Antibody edits against a Marinilactibacillus DUF2922 protein

The starting design is an antibody Fv modelled against a DUF2922 domain-containing protein from Marinilactibacillus, possibly just one domain of it. Its loops lie across the target's strands and a neighbouring loop. All structures and outcomes here come from computation, not from experiment.

Target sequence: MSTTLELRFKTGEGKSKTLGISQPVMGLDSEVVEAAMQKVVDQNMFEKEGVNLFESIKGARYVTRTVDELFETE

Starting design: VH: QVQLQESGGDLVKPGGSLRLSCAASGFTFSSYDMNWVRQAPGKGLEWLSSIDGESGATNYADSVKGRFTISRDNAKNSLYLQMNSLRAEDTAVYYCARDKDPDPWVQILAYWGQGTLVTVSS VL: QSALTQPPSASGSPGQSVTISCTGTSSDDIRYFYVSWYQQHPGKAPKLMIYEDDQRPSGVPDRFSGSKSGNTASLTVSGLQAEDEADYFCSSGTFDDDLVFGGGTKLTVL

Predicted structure:
């Protein structure tokens, strides 16, 4: 079982960017996550050729993948 | 069936120029970002550049910025790399590669051509 | 631009398991980025084996598995077979929107 916290942003050109945080702290409130993402936006330290790479917040989600094994012969 | 075929690799002298092409088929070319990656003989992989499918926005590794230009012609299903001011360290096999999906935040290179050899030597 | 760190070589006997590591730097900390793994046989193009840290593309055997903990990603090859002898490269994004590769690991099956 693995869980990733995906943080989705838009660039200054409107393209989507996603950070994938492995083994995240679970159960974070949406407001806490949004505030942390807003700090990334406010830092404004990632720019390429005049385009802000983390211009605005698009969203966040936990993504969990599991296997439910139906049978195994050994 | 996704196919990518590079061409244009040749022997050139230092300071020279060369234009590589990549012919694409089996998918909607304009929907996907395309990439150039090179591999010097006996060495590892080095990502060089990408170009967005719709917007044409480009990105370059520092090692080639200002010397190499990526471009695409969506009507011809073709990707290009114009290489100027070539140096001996640019000697490598050059691959074109397609991203897995249209909208990742990181490039996941799911499909690769077979490569074209560029040799820069006196 | 910073490279990801991989051991230059790894080895195992047929049927055994081998784990290849991929460690980020302070400037290219992979904790915050999805990691992919590529297999390359001599004279051939790389082939995507793992994406999004632990996902296998269709057609890749389940004896190939990926994981990531902190700033280190791992590729594990179980049930080693002769055809697994190849070079293996990890890759990651960066905050500057670049793609970077590890230096590669030559896997030998003894």
């Amino acid at each position: 079982m693995s869980t990733t916290l995906e943080l989705r942003f838009k660039t200054g050109e409107g393209k989507s960017k996603t950070l994938g945080i492995s083994q995240p702290v679970m159960g974070l409130d949406s407001e806490v996550v949004e505030a942390a993402m807003q700090k990334v936006v406010d830092q404004n330290m990632f720019e390429k050729e005049g385009v802000n790479l983390f211009e605005s917040i698009k969203g966040a989600r936990y993504v969990t993948r599991t296997v439910d094994e139906l049978f195994e012969t050994e | 069936q996704v196919q990518l075929q590079e061409s244009g690799g040749d022997l050139v002298k230092p300071g020279g120029s060369l234009r590589l092409s990549c012919a694409a088929s089996g998918f909607t070319f304009s929907s996907y970002d395309m990439n150039w990656v090179r591999q010097a003989p006996g060495k590892g992989l080095e990502w060089l550049s990408s170009i967005d499918g719709e917007s044409g926005a480009t990105n370059y590794a520092d090692s080639v910025k200002g010397r190499f230009t990526i471009s695409r012609d969506n009507a011809k299903n073709s990707l290009y790399l114009q290489m100027n001011s070539l140096r001996a360290e640019d000697t490598a096999v050059y691959y074109c590669a397609r991203d897995k999906d249209p909208d990742p935040w990181v490039q996941i290179l799911a499909y690769w051509g077979q490569g074209t050899l560029v040799t820069v030597s006196s | 631009q910073s490279a990801l760190t991989q051991p230059p070589s790894a080895s195992g006997s047929p049927g055994q398991s081998v784990t290849i590591s991929c460690t980020g730097t302070s400037s290219d900390d992979i904790r915050y980025f999805y990691v992919s793994w590529y297999q390359q046989h001599p004279g051939k193009a790389p082939k995507l084996m793992i994406y999004e840290d632990d996902q296998r593309p269709s057609g890749v055997p389940d004896r190939f598995s990926g994981s990531k903990s902190g700033n280190t990603a791992s590729l594990t090859v179980s049930g080693l077979q002769a055809e697994d002898e190849a070079d293996y490269f990890c890759s990651s994004g960066t905050f500057d929107d670049d793609l970077v590769f590890g230096g590669g690991t030559k896997l030998t099956v003894l």

Residues are numbered sequentially along each chain, not by an antibody scheme. Heavy-chain Asp33, Asp52 and Asp103 and light-chain Glu52, Asp97 and Asp98 form salt bridges with the target's lysines and arginines. Light-chain Phe33, Tyr34 and Phe95 and heavy-chain Trp105 supply aromatic packing. Each mutant is built on the running best, initially this design, and compared with it.

Problem: What does light-chain Tyr34Pro, in CDR-L1, do?

Solution: It is predicted to impair binding and is dropped. The tyrosine packs against target Thr4 and Glu6 and hydrogen-bonds to Glu6. Proline lacks that reach and the hydroxyl, a plausible cause, but the mutant cannot be placed reliably on the target.

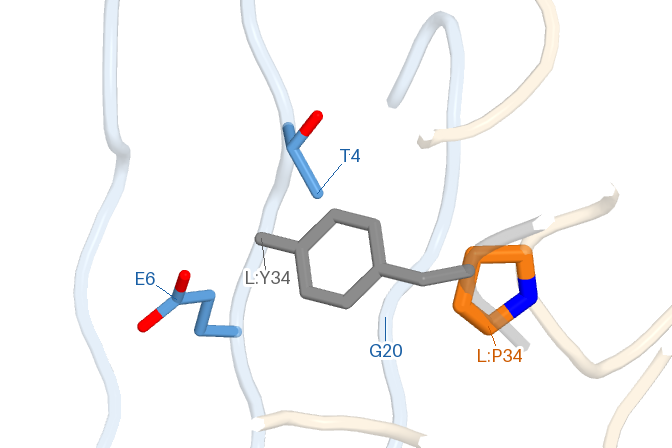
Light-chain Tyr34Pro near target Thr4, Glu6 and Gly20, with the old side chain gray, the new one orange and target residues blue. These views use one predicted model apiece and draw its polar contacts as dashes; the description keeps to bonds found in a majority of the models.

Problem: How do heavy-chain Trp105Met (CDR-H3) and light-chain Phe95Val (CDR-L3) fare together?

Solution: Predicted affinity is lower, so neither stays. The tryptophan rests on target Thr18, and the phenylalanine on target Leu19, Phe46 and Phe54. Smaller side chains may cover these surfaces poorly, though the mutant has no dependable pose to show it.

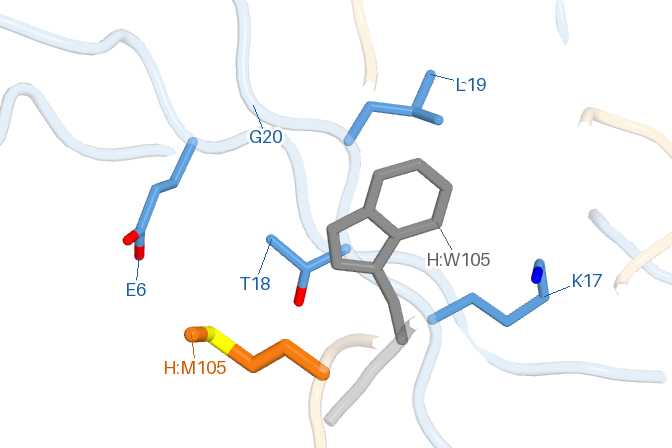
Heavy-chain Trp105Met, laid onto the earlier pose, near target Glu6 and Lys17 through Gly20.

Problem: What follows from light-chain Gly93Asp in CDR-L3?

Solution: Predicted binding is greatly improved, making this the running best. Glycine has no steady contact, and aspartate only grazes target Lys17, too little to explain the gain. Elsewhere, heavy-chain Asp62 gains a salt bridge to target Lys48, and heavy-chain Lys65 no longer sits near that like charge. The edit may act by resettling the interface.

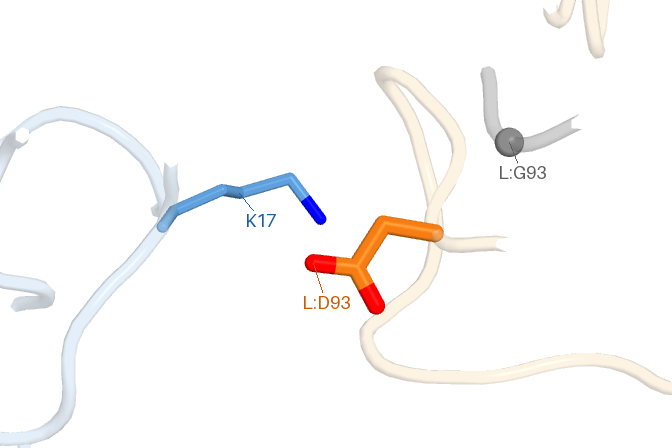
Light-chain Gly93Asp beside target Lys17.

Problem: What happens with light-chain Phe95Met and Asp97Pro, both in CDR-L3?

Solution: The pair is expected to enhance affinity and is carried forward. Methionine keeps the packing on target Phe46 and Phe54, exchanging Leu19 for Leu53. Proline gives up a salt bridge to target Lys48 but lies against Lys48, Glu49, Val51 and Leu53, while light-chain Asp28 gains a bridge to Lys48. Nonpolar side chains seem to suit this partly hydrophobic target loop.

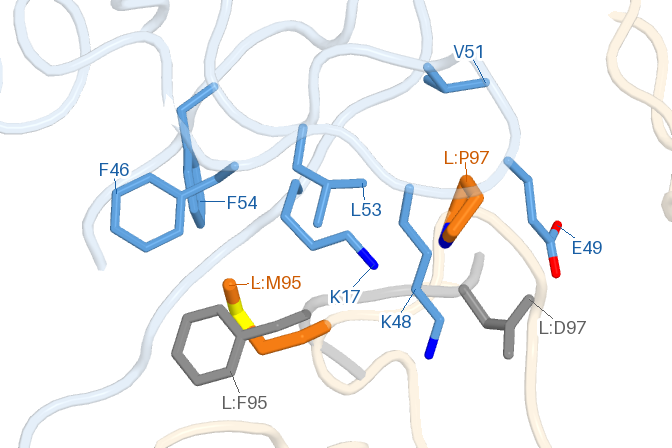
Light-chain Asp97Pro and Phe95Met near target Phe46, Lys48, Val51, Leu53 and Phe54, with the old binder laid onto the new pose.

Problem: What comes of light-chain Phe33Arg (CDR-L1) with Leu99Val (CDR-L3)?

Solution: This mutant scores far below the running best and is discarded. Phenylalanine lies across target Lys17, Thr18 and Leu19, whereas arginine only hydrogen-bonds to the Thr18 backbone. Valine loses the leucine's faint touch on target Lys15. The missing ring is the likelier cause, though the edits are not separated.

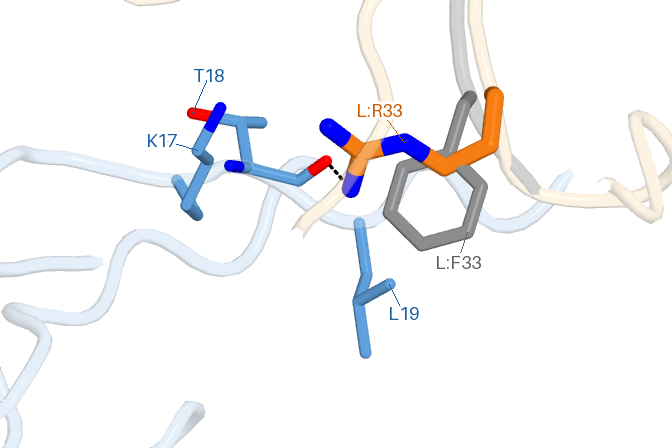
Light-chain Phe33Arg beside target Lys17, Thr18 and Leu19.

Problem: What if light-chain Pro97Asp restores the original residue?

Solution: Predicted binding is reduced, so proline stays. Aspartate regains the salt bridge to target Lys48 but gives up packing on Glu49, Val51 and Leu53, and light-chain Asp28 loses its own bridge. As a lone edit, this suggests that proline's fit is worth more here than a charge.

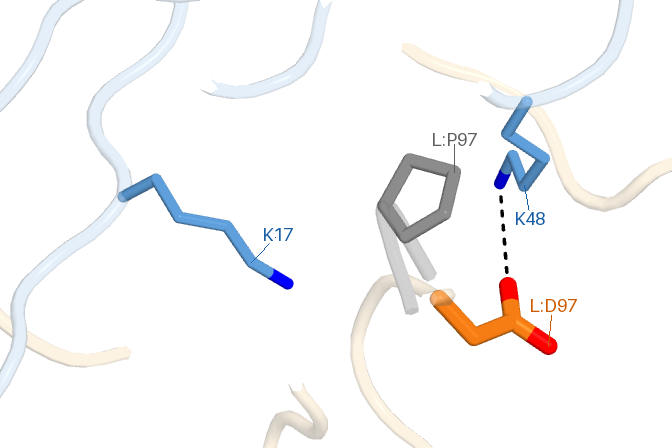
Light-chain Pro97Asp near target Lys17 and Lys48, with the old binder laid onto the new pose.

Problem: How does light-chain Tyr34Pro fare alongside light-chain Leu99Tyr?

Solution: They are expected to reduce affinity and are not kept. The hydrogen bond and packing with target Glu6 disappear, as does the brush with target Lys15, and neither new residue finds a steady partner. This agrees with the earlier result for Tyr34Pro alone.

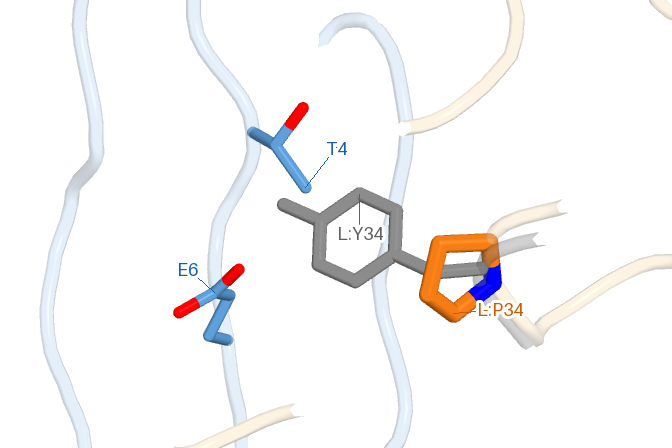
Light-chain Tyr34Pro near target Thr4 and Glu6.

Problem: What do light-chain Ser27Asp and Phe33Leu do in CDR-L1?

Solution: Predicted affinity is much lower, and the running best stands. Aspartate loses the serine's marginal contact with target Lys48. Leucine leaves target Lys17 and scarcely reaches Thr18 and Leu19, hinting that hydrophobicity alone cannot replace a broad, flat ring.

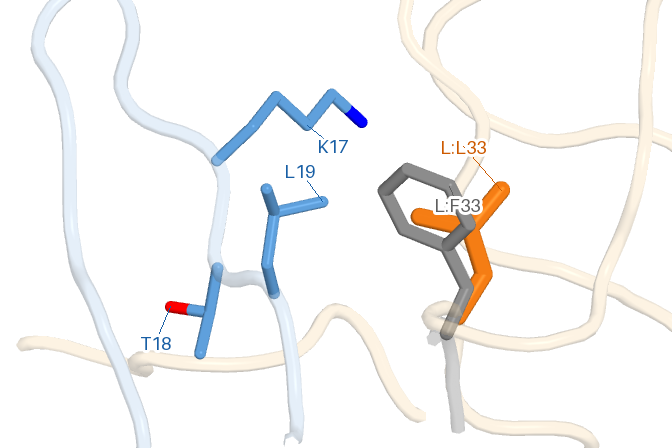
Light-chain Phe33Leu beside target Lys17, Thr18 and Leu19.

Problem: What is the effect of light-chain Arg31Asn (CDR-L1) with Asp98Glu (CDR-L3)?

Solution: The mutant scores below the running best and is set aside. Asparagine, like arginine, just skims target Gly20. Glutamate trades an unfavorable approach to target Glu49 for a salt bridge to Lys15. However, heavy-chain Gln107 loses its hydrogen bond to that lysine, and light-chain Pro97 its packing on Glu49, which may offset the new bridge.

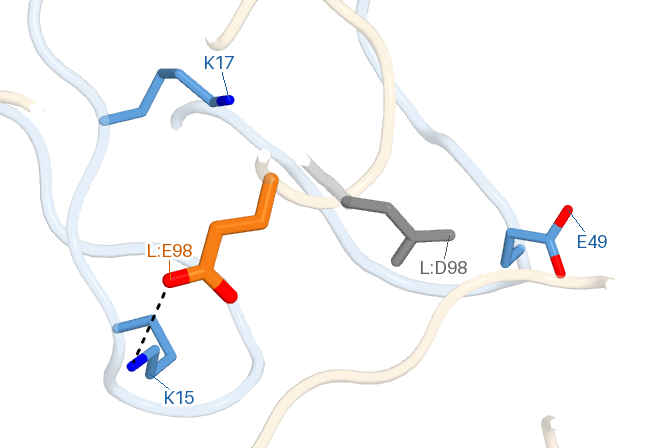
Light-chain Asp98Glu near target Lys15, Lys17 and Glu49.

Problem: What does heavy-chain Asp103Phe, in CDR-H3, change?

Solution: It is predicted to impair binding, so aspartate remains. The salt bridge to target Arg8 vanishes, and the ring makes no lasting contact in return. The position appears to need its negative charge.

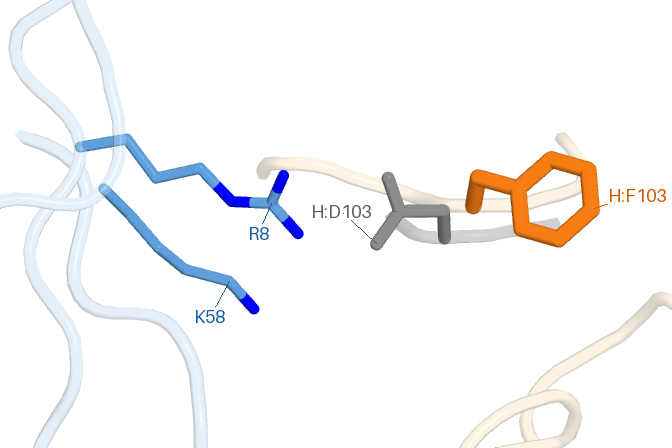
Heavy-chain Asp103Phe near target Arg8 and Lys58.

Problem: What about heavy-chain Trp105Glu with light-chain Tyr34Arg?

Solution: Predicted binding is sharply reduced, and both are dropped. In the running best, the tryptophan spreads over target Glu6, Arg8, Gly59, Ala60 and Arg61, while the tyrosine holds Glu6. Flexible charged side chains probably cannot replace that packing, but the mutant's placement is too uncertain to say.

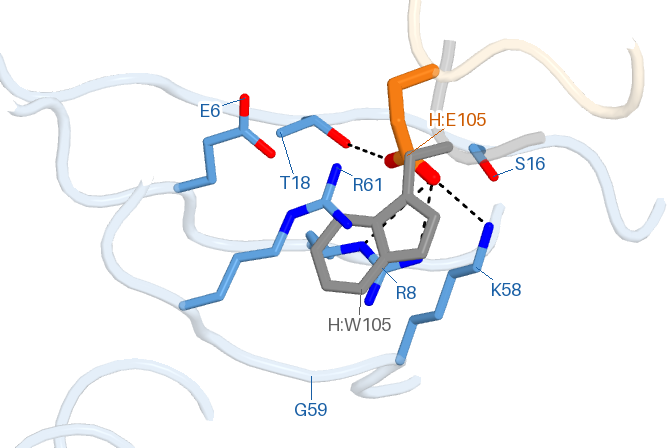
Heavy-chain Trp105Glu near target Glu6, Arg8, Thr18, Gly59 and Arg61.

Problem: How do heavy-chain Asp52Leu (CDR-H2) and Gln107Asp (CDR-H3) perform?

Solution: Predicted affinity is higher, and this mutant becomes the running best. Asp52 has no steady contact by this stage, whereas leucine packs on target Lys15. At position 107, a hydrogen bond and packing with that lysine give way to a salt bridge. Lysine's hydrocarbon stem and charged tip can use both partners, though either edit could account for the gain.

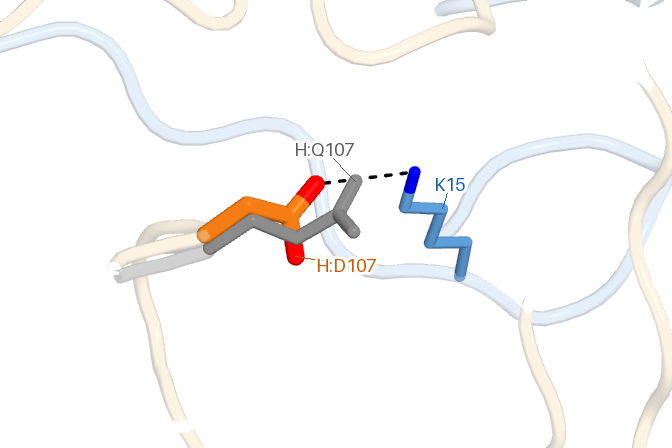
Heavy-chain Gln107Asp beside target Lys15.

Problem: What results from heavy-chain Asn59Asp (CDR-H2) with light-chain Gln55Leu (CDR-L2)?

Solution: The pair is expected to reduce affinity and is left out. Leucine packs on target Arg65 as glutamine does. Aspartate adds a salt bridge to target Lys15 but sits near target Glu13, which loses its bridge to heavy-chain Lys65. Repulsion may outweigh the added attraction.

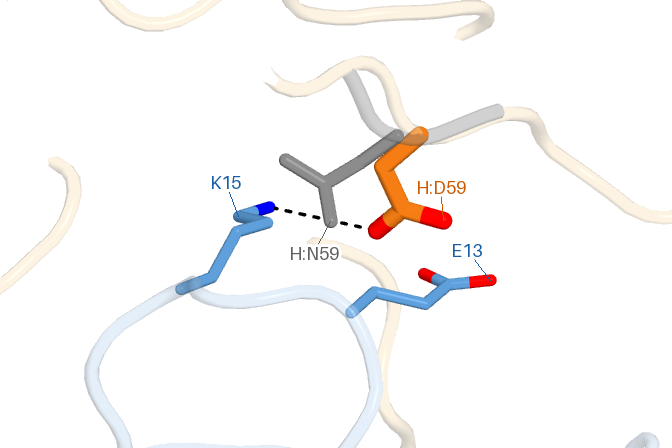
Heavy-chain Asn59Asp near target Glu13 and Lys15.

Problem: What happens with heavy-chain Leu52Met and light-chain Phe33Tyr?

Solution: The mutant scores far below the running best and goes no further. Methionine only brushes target Gly14 and Lys15, where leucine packs on the lysine. Tyrosine keeps target Leu19 but loses Lys17 and Thr18, and light-chain Met95 comes off target Phe54. The added hydroxyl may displace the ring, though either edit could be responsible.

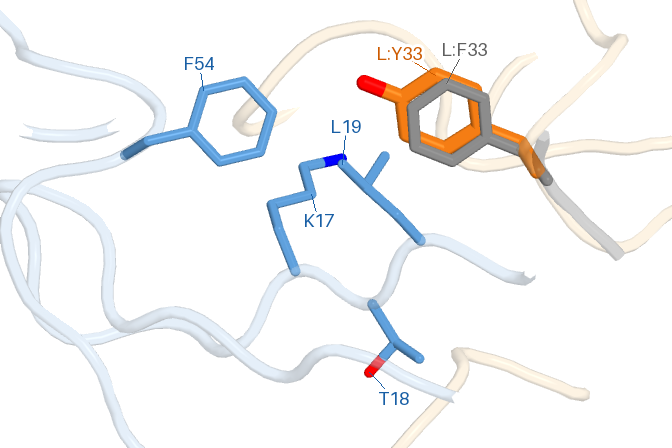
Light-chain Phe33Tyr near target Lys17, Thr18, Leu19 and Phe54.

Problem: How do light-chain Tyr32Asp and Phe33Thr fare in CDR-L1?

Solution: Predicted binding is much reduced, and neither is retained. Position 32 keeps its backbone hydrogen bond to target Gly20, which needs no particular side chain. Small, polar threonine loses all the packing on target Lys17 through Leu19, the likelier cause.

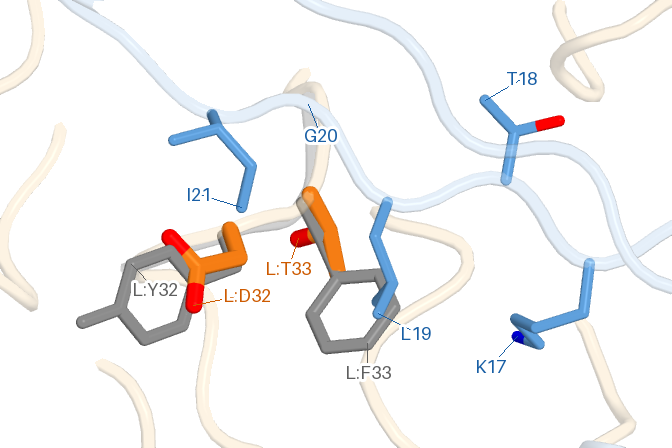
Light-chain Tyr32Asp and Phe33Thr along target Lys17 through Ile21.

Problem: What do heavy-chain Pro104His (CDR-H3) and light-chain Arg31Pro do together?

Solution: They are predicted to impair binding severely and are discarded. Position 104 keeps its backbone hydrogen bond to target Arg8, and position 31 still grazes target Gly20, so these contacts explain little. Moving prolines may reshape the loops, and light-chain Asp28 does lose its bridge to target Lys48.

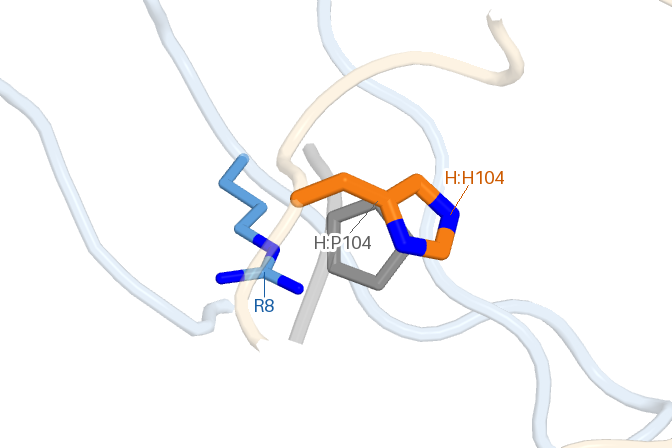
Heavy-chain Pro104His beside target Arg8.

The overall best carries light-chain Gly93Asp, Phe95Met and Asp97Pro with heavy-chain Asp52Leu and Gln107Asp. Its interface is modelled with confidence, and its predicted binding is far better than the starting design's.

Final design: VH: QVQLQESGGDLVKPGGSLRLSCAASGFTFSSYDMNWVRQAPGKGLEWLSSILGESGATNYADSVKGRFTISRDNAKNSLYLQMNSLRAEDTAVYYCARDKDPDPWVDILAYWGQGTLVTVSS VL: QSALTQPPSASGSPGQSVTISCTGTSSDDIRYFYVSWYQQHPGKAPKLMIYEDDQRPSGVPDRFSGSKSGNTASLTVSGLQAEDEADYFCSSDTMDPDLVFGGGTKLTVL

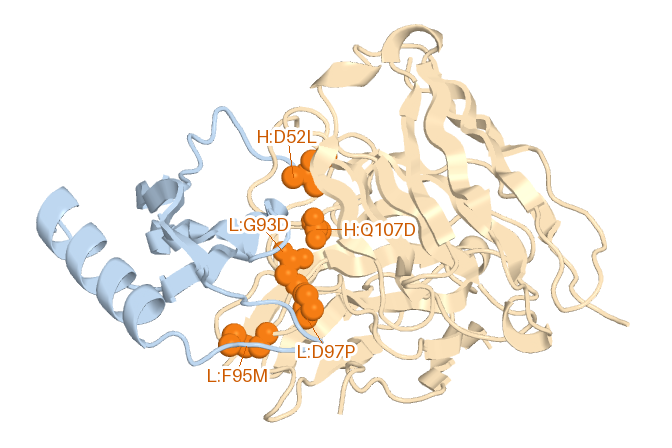
The final complex, with the target pale blue, the binder pale orange and side chains that differ from the start as orange spheres.

The predictions favor aromatic rings over the target's strands: light-chain Phe33 on Lys17 through Leu19, light-chain Tyr34 on Glu6, and heavy-chain Trp105 across Glu6, Arg8 and Gly59 through Arg61. Every mutant replacing one scores lower, although only Tyr34 is tested alone. The target loop from Phe46 to Phe54 suits nonpolar light-chain Met95 and Pro97.

They also favor well-placed acids: light-chain Asp93 near target Lys17, heavy-chain Asp103 against target Arg8, and heavy-chain Asp107 against target Lys15, with heavy-chain Leu52 packed alongside. They argue against crowding target Glu13 with negative charge, trading broad packing for a salt bridge, and introducing or removing loop prolines without a gain in packing.